# Reading the interface between a minibinder and TusA

The starting design is a helical minibinder of 91 residues that rests its first two helices against the sulfurtransferase TusA. Every structure and binding effect described here is predicted by computation, and none has been measured at the bench.

Target sequence: MEMKPDLTLDLKGLLCPMPVVKINQAIKNVPIGGIIEAYATDPGVMADIPAWCRSTGNELVTIEKQDKVIRFVVRRLK

Starting design: NHYSAVVAILFRLLVRQLKRILKKVAGKSEKERLRIVRKQIRHFKRALVAMAKEMTEKEFNEKVEKQDVPEPYKRELMEGFRITKAEVDAQ

Here is the predicted structure of the unmutated complex.
């Protein structure tokens, strides 16, 4: 059920720190409780997105890497 | 001083990327290293804009001074922020 995102972001090709800049901008455009799904290729995202979630108080629903693509889903809690 | 946790994260990531570049170019002349760093700072522009919306130049410079980065590159980063801050404040 949580796979119906309010917003899907294509962050492939963006290097550190741009995926964090983009998710931070985008989270403001979904309602509290809203879901963002994103795709990235910078391997740093595996560490950076969980850190962003912890620091901002938003939920990391899932993060997974398949080949060179990282898919992550976050829920806005604030 | 007060800025969001996201800005604190962006600063840390920016410094990490700068240190990585300096390590990669360690075999080059000082002049060439500075040229490459200036180019990288232009790549940081959107992150610098995000920080400039929440940080003063004084706050940014104080954080940069604490980093283990050689002085010429600290100056380049501080100059990039100063220019960006002026642009953001003029909007």
């Amino acid at each position: 059920m949580e796979m119906k995102p309010d917003l899907t972001l294509d962050l492939k090709g963006l290097l550190c720190p741009m995926p964090v800049v983009k998710i931070n901008q985008a989270i403001k455009n979904v309602p509290i409780g809203g879901i963002i799904e994103a795709y990235a290729t910078d391997p740093g995202v595996m560490a950076d997105i969980p850190a962003w979630c912890r620091s901002t108080g938003n939920e990391l629903v899932t993060i997974e890497k398949q080949d060179k693509v990282i898919r992550f889903v976050v829920r806005r809690l604030k | 001083n007060h800025y969001s946790a996201v800005v604190a994260i962006l600063f840390r990531l920016l410094v990490r990327q700068l240190k990585r570049i300096l390590k990669k170019v360690a075999g080059k002349s000082e002049k060439e290293r500075l040229r490459i760093v200036r180019k990288q700072i232009r790549h940081f522009k959107r992150a610098l804009v995000a920080m400039a919306k929440e940080m003063t130049e004084k706050e940014f410079n104080e954080k940069v001074e604490k980093q283990d980065v050689p002085e010429p590159y600290k100056r380049e980063l501080m100059e990039g922020f100063r220019i960006t801050k002026a642009e953001v404040d003029a909007q």

Along binder helix 1, Ala5 and Ile9 lie against target Ser55, Val6 against Asn24, and Leu10 against Val20 and Val21. Binder Leu13 meets target Pro17, Val20 and Asp48, and binder Arg16 forms a salt bridge with that aspartate. From helix 2, Arg46 rests on target Met18, near Lys22, and hydrogen-bonds to Gln25.

Each mutant is built from, and compared with, the best design so far.

## Helix 1 and its neighbours

Q: What happens with two tyrosines, L13Y in helix 1 and R46Y in helix 2?

A: The pair is expected to hurt. Leu13 sat against target Pro17, Val20 and Asp48, and Arg46 against Met18 and Gln25. The mutant cannot be placed reliably on TusA, so its new contacts are unknown, and neither substitution can be blamed alone.

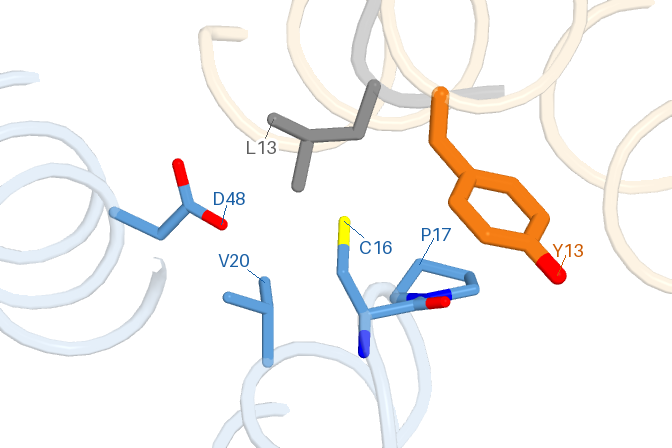
L13Y beside target Cys16, Pro17, Val20 and Asp48, with the old side chain gray, the new one orange and the target's residues blue. The close-ups each come from a single predicted structure, whose polar contacts are dashed; the text goes by what most predictions agree on, which may be fewer bonds.

Q: How does A5Y fare, near the start of helix 1?

A: The modelled interface deteriorates. Alanine's methyl group lay against target Ser55, and the tyrosine mutant has no dependable pose. There may be too little room for a ring.

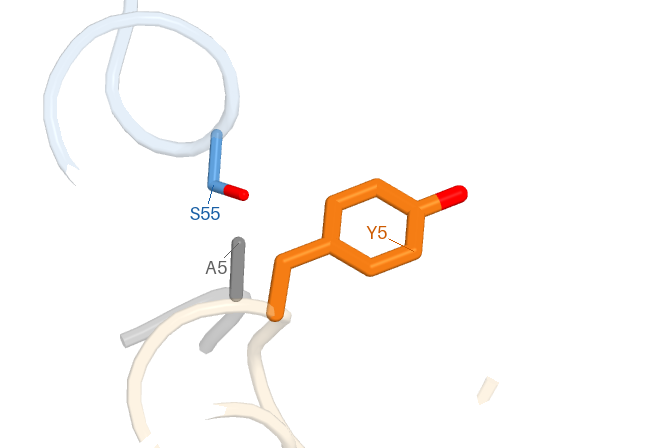
A5Y with target Ser55.

Q: Suppose helix 1 takes A5E and L13F instead?

A: This is also expected to hurt. Contacts with target Ser55 and the Pro17 patch give way to an uncertain placement. Glutamate adds charge and phenylalanine adds bulk, and either could be responsible.

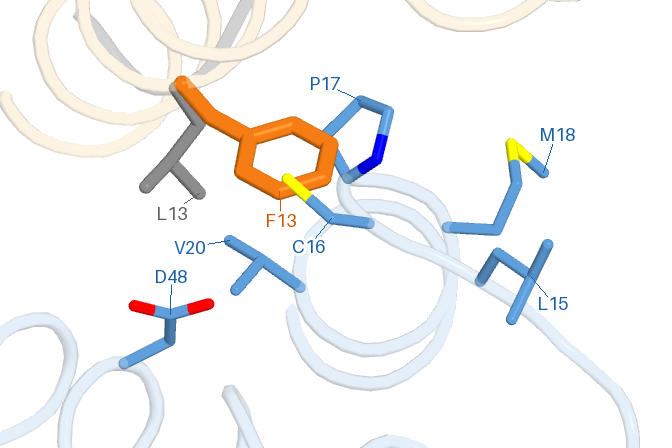
L13F, overlaid on the earlier design's pose, near target Pro17, Val20 and Asp48.

Q: Does R12K, on the same helix, make a difference?

A: The prediction is essentially unchanged. Both side chains are positive, and neither keeps a lasting contact with TusA. Arg12 stays.

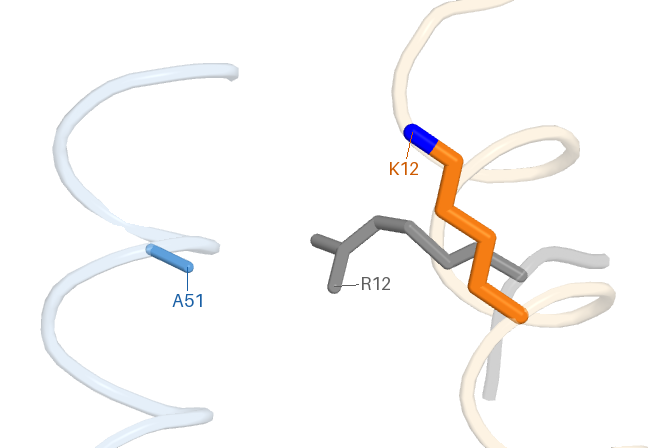
R12K with target Ala51.

Q: What about L10Y in helix 1 together with A47Y in helix 2?

A: Together they make the modelled interface deteriorate. Leu10 covered target Val20 and Val21, while Ala47 only grazed Pro17 and Val21. Two large rings may crowd this nonpolar surface, though no trustworthy pose is available to show it.

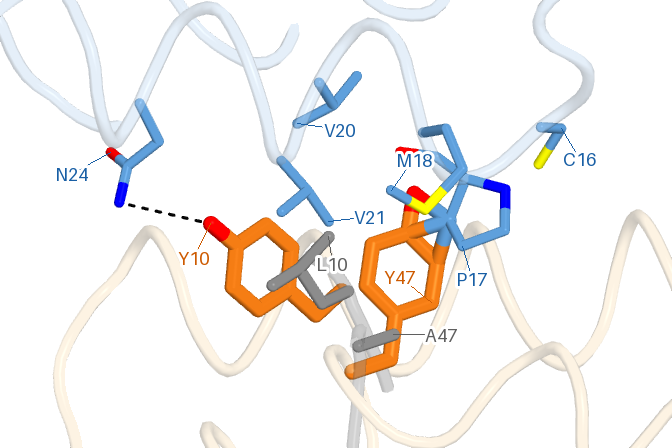
A47Y and L10Y around target Pro17, Val20 and Val21.

Q: And if L10Y is paired with L13F?

A: The combination is expected to hurt, and its position on TusA is unresolved. The two leucines, a helical turn apart, shared target Val20. Aromatic rings are hydrophobic too, but their flat, rigid shapes may fit this surface less well.

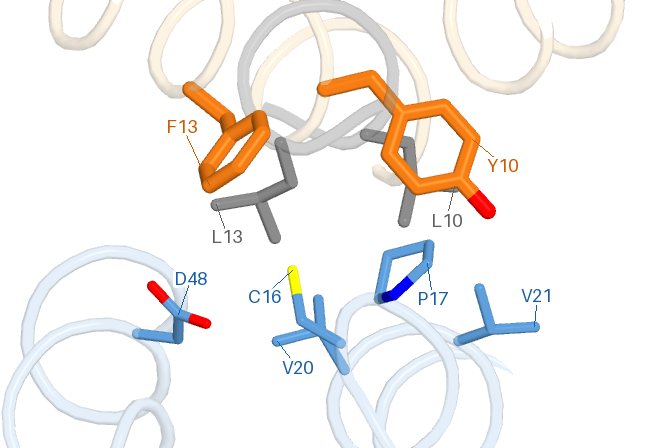
L10Y and L13F with target Cys16, Pro17, Val20, Val21 and Asp48.

Q: What does A47W do on its own?

A: The modelled interface deteriorates, leaving no clear pose. Alanine's faint contact with target Pro17 and Val21 need not mean there is a cavity to fill, and tryptophan is probably too large.

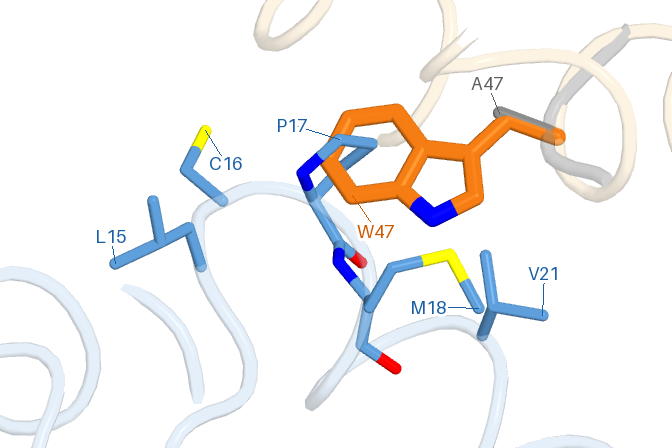
A47W, overlaid on the earlier design's pose, near target Pro17, Met18 and Val21.

## Helix 4 and the contacts at Ser55 and Asp48

Q: How does M78I, in helix 4, affect the design?

A: The modelled interface holds level. Neither methionine nor isoleucine engages the target consistently, and Met78 is retained.

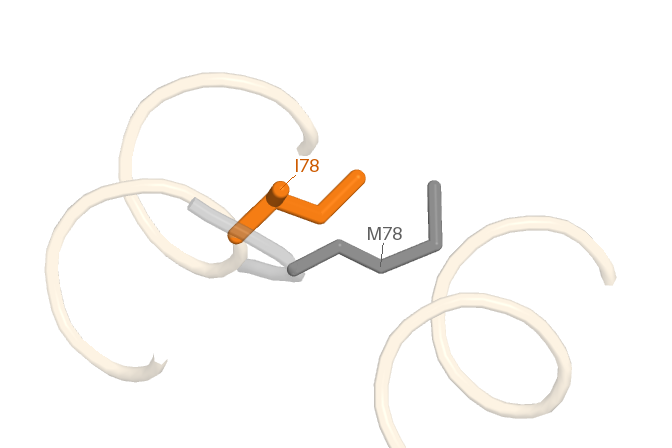
M78I, with no target residue near enough to draw.

Q: Back on helix 1, what follows from A5R with R16Y?

A: These substitutions are expected to hurt. Tyrosine cannot reproduce Arg16's salt bridge to target Asp48, and arginine is much longer than the alanine that met Ser55. With the placement uncertain, both explanations remain open.

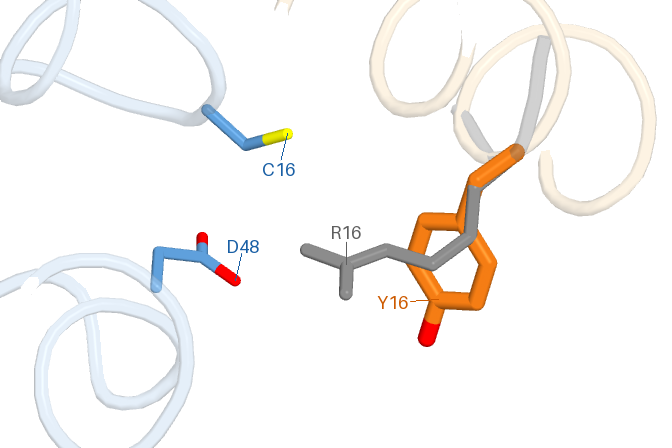
R16Y, overlaid on the earlier design's pose, with target Cys16 and Asp48.

Q: What if the only substitution is R16P?

A: Here too the modelled interface deteriorates, and no reliable pose emerges. Proline removes the charge that paired with target Asp48, as tyrosine did. It also lacks the backbone NH used in helical hydrogen bonds, so a distorted helix may contribute.

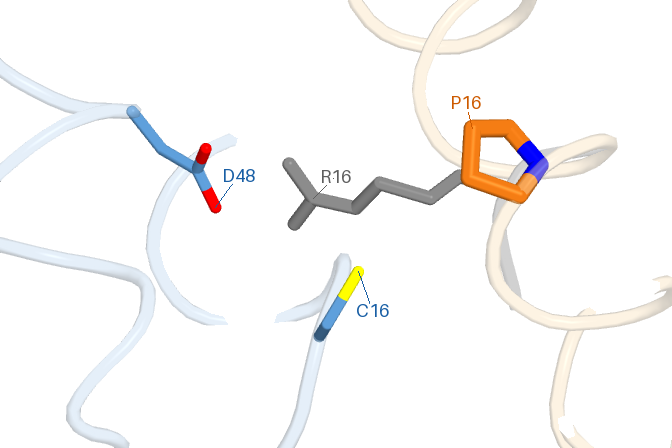
R16P, overlaid on the earlier design's pose, beside target Cys16 and Asp48.

## Around target Met18 and the Cys16 loop

Q: What does reversing a charge in helix 2 with R46E do?

A: The modelled interface improves greatly. Like arginine, glutamate rests on target Met18 and hydrogen-bonds to Gln25. But where arginine put a positive charge beside target Lys22, glutamate forms a salt bridge, and turning repulsion into attraction plausibly explains the gain. The earlier R46Y offered no negative charge and was entangled with L13Y. This mutant becomes the best design so far, and R46E is carried forward.

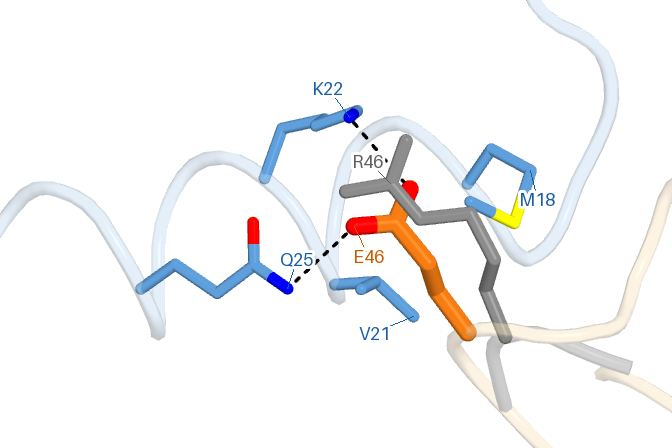
R46E with target Met18, Val21, Lys22 and Gln25.

Q: With Glu46 in place, how do L13I and Q17Y in helix 1 fare?

A: They are expected to hurt badly. Ile13 keeps leucine's contacts with target Pro17, Val20 and Asp48 and adds Cys16. Binder Tyr17 lies against Cys16, as glutamine did. These contacts do not explain the loss.

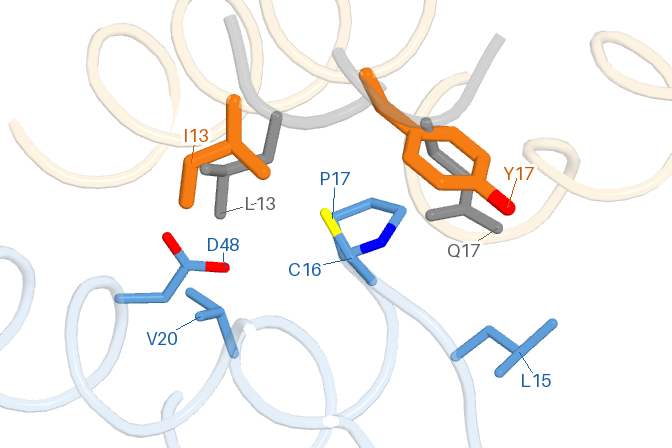
L13I and Q17Y with target Leu15, Cys16, Pro17, Val20 and Asp48.

## The target's helical face

Q: What comes of I9L in helix 1 plus H43D in helix 2?

A: This pair is expected to help. In the best design so far, Ile9 only brushes target Ala51, Trp52 and Ser55. Leu9 settles against Ala51 and Trp52, and binder Ala5 regains its contact with Ser55. Asp43, like histidine, hardly reaches target Met18. Leucine branches farther from the backbone and may fit better, but its effect cannot be separated from that of H43D. Both substitutions join the best design so far.

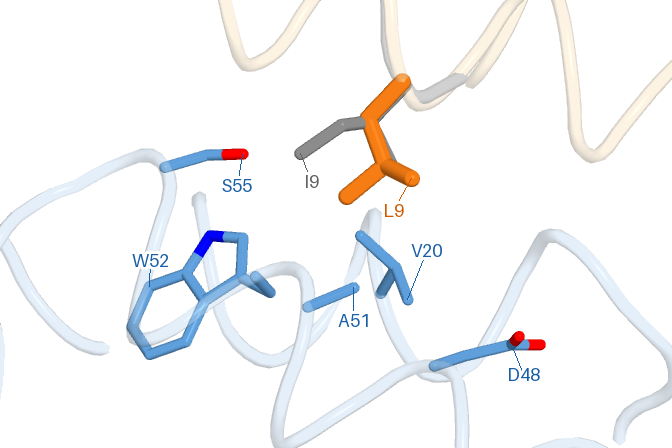
I9L among target Val20, Asp48, Ala51, Trp52 and Ser55.

Q: What happens when L10A shortens the next side chain?

A: The modelled interface deteriorates. Leucine covered target Val20 and Val21, whereas alanine merely skims Pro17, and binder Glu46 loses its hydrogen bond to target Gln25. The valines seem to need a partner of about leucine's size.

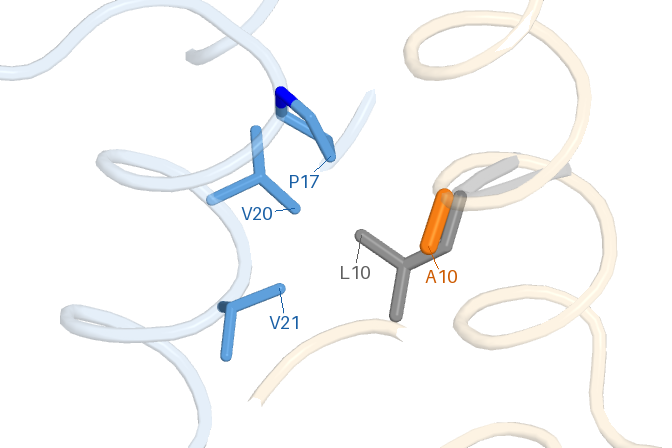
L10A with target Pro17, Val20 and Val21.

## The target loop and binder helices 3 and 4

Q: How does Q17Y behave when Leu13 is left alone?

A: The modelled interface deteriorates sharply. Glutamine touched target Cys16, while tyrosine touches both Leu15 and Cys16, and binder Leu13 now reaches Cys16 too. Meanwhile, Glu46 loses its hydrogen bond to target Gln25. The ring may nudge the binder out of position, although the contacts hardly account for so large a drop.

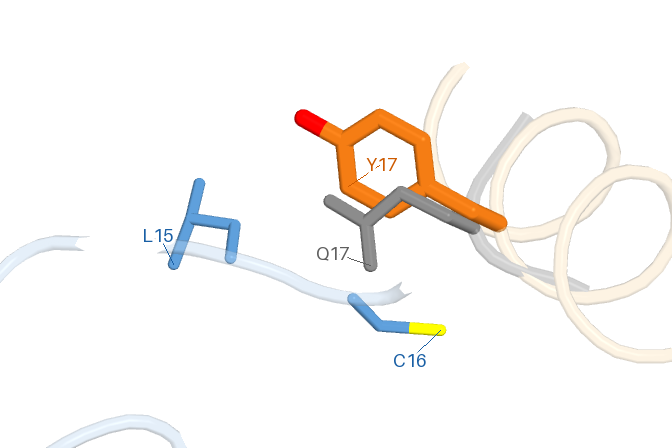
Q17Y beside target Leu15 and Cys16.

Q: What do K66R in helix 3 and A90S in helix 4 change?

A: They are expected neither to help nor to hurt. Neither position holds a contact with TusA before or after, and the substitutions are not kept.

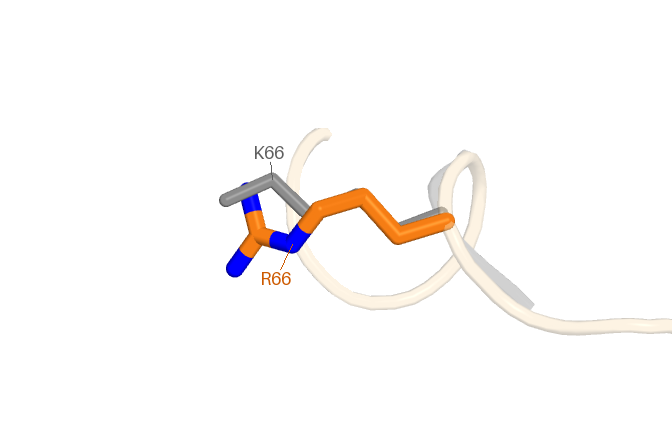
K66R, with no target residue within drawing range.

## The whole interface

The best design overall carries I9L, H43D and R46E. It is predicted to be far better than the start, and its interface is modelled with confidence.

Final design: NHYSAVVALLFRLLVRQLKRILKKVAGKSEKERLRIVRKQIRDFKEALVAMAKEMTEKEFNEKVEKQDVPEPYKRELMEGFRITKAEVDAQ

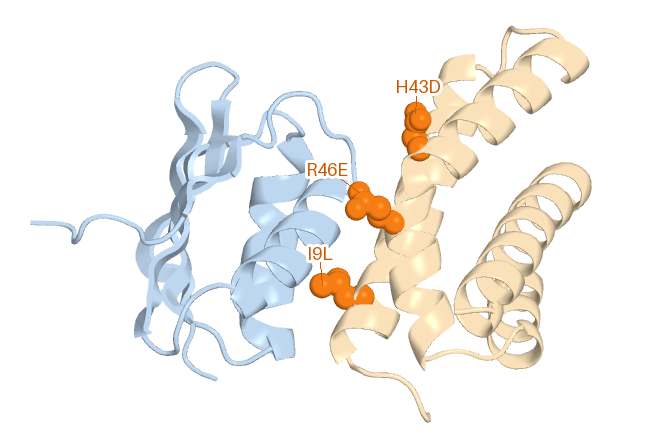
The final complex, with TusA pale blue, the binder pale orange and the side chains that differ from the start as orange spheres.

The predictions favor an aliphatic centre on binder helix 1: Leu9 against target Ala51 and Trp52, Leu10 against Val20 and Val21, and Leu13 against Pro17, Val20 and Asp48. From helix 2, Phe44 also rests on target Pro17, though no mutant tests it.

Around that centre they favor complementary charges, with binder Arg16 facing target Asp48 and binder Glu46 facing target Lys22. The latter is the clearest gain from a single substitution. They also favor keeping a small alanine at binder positions 5 and 47, and Gln17 beside target Cys16.

On the binder, the things to avoid are arginine at 46, tyrosine at 5 or 17, tryptophan at 47, proline at 16 and alanine at 10. Aromatic rings at 10 and 13 also look unpromising, though they appear only alongside other substitutions. Conservative changes at positions without lasting target contact leave predicted binding about where it was.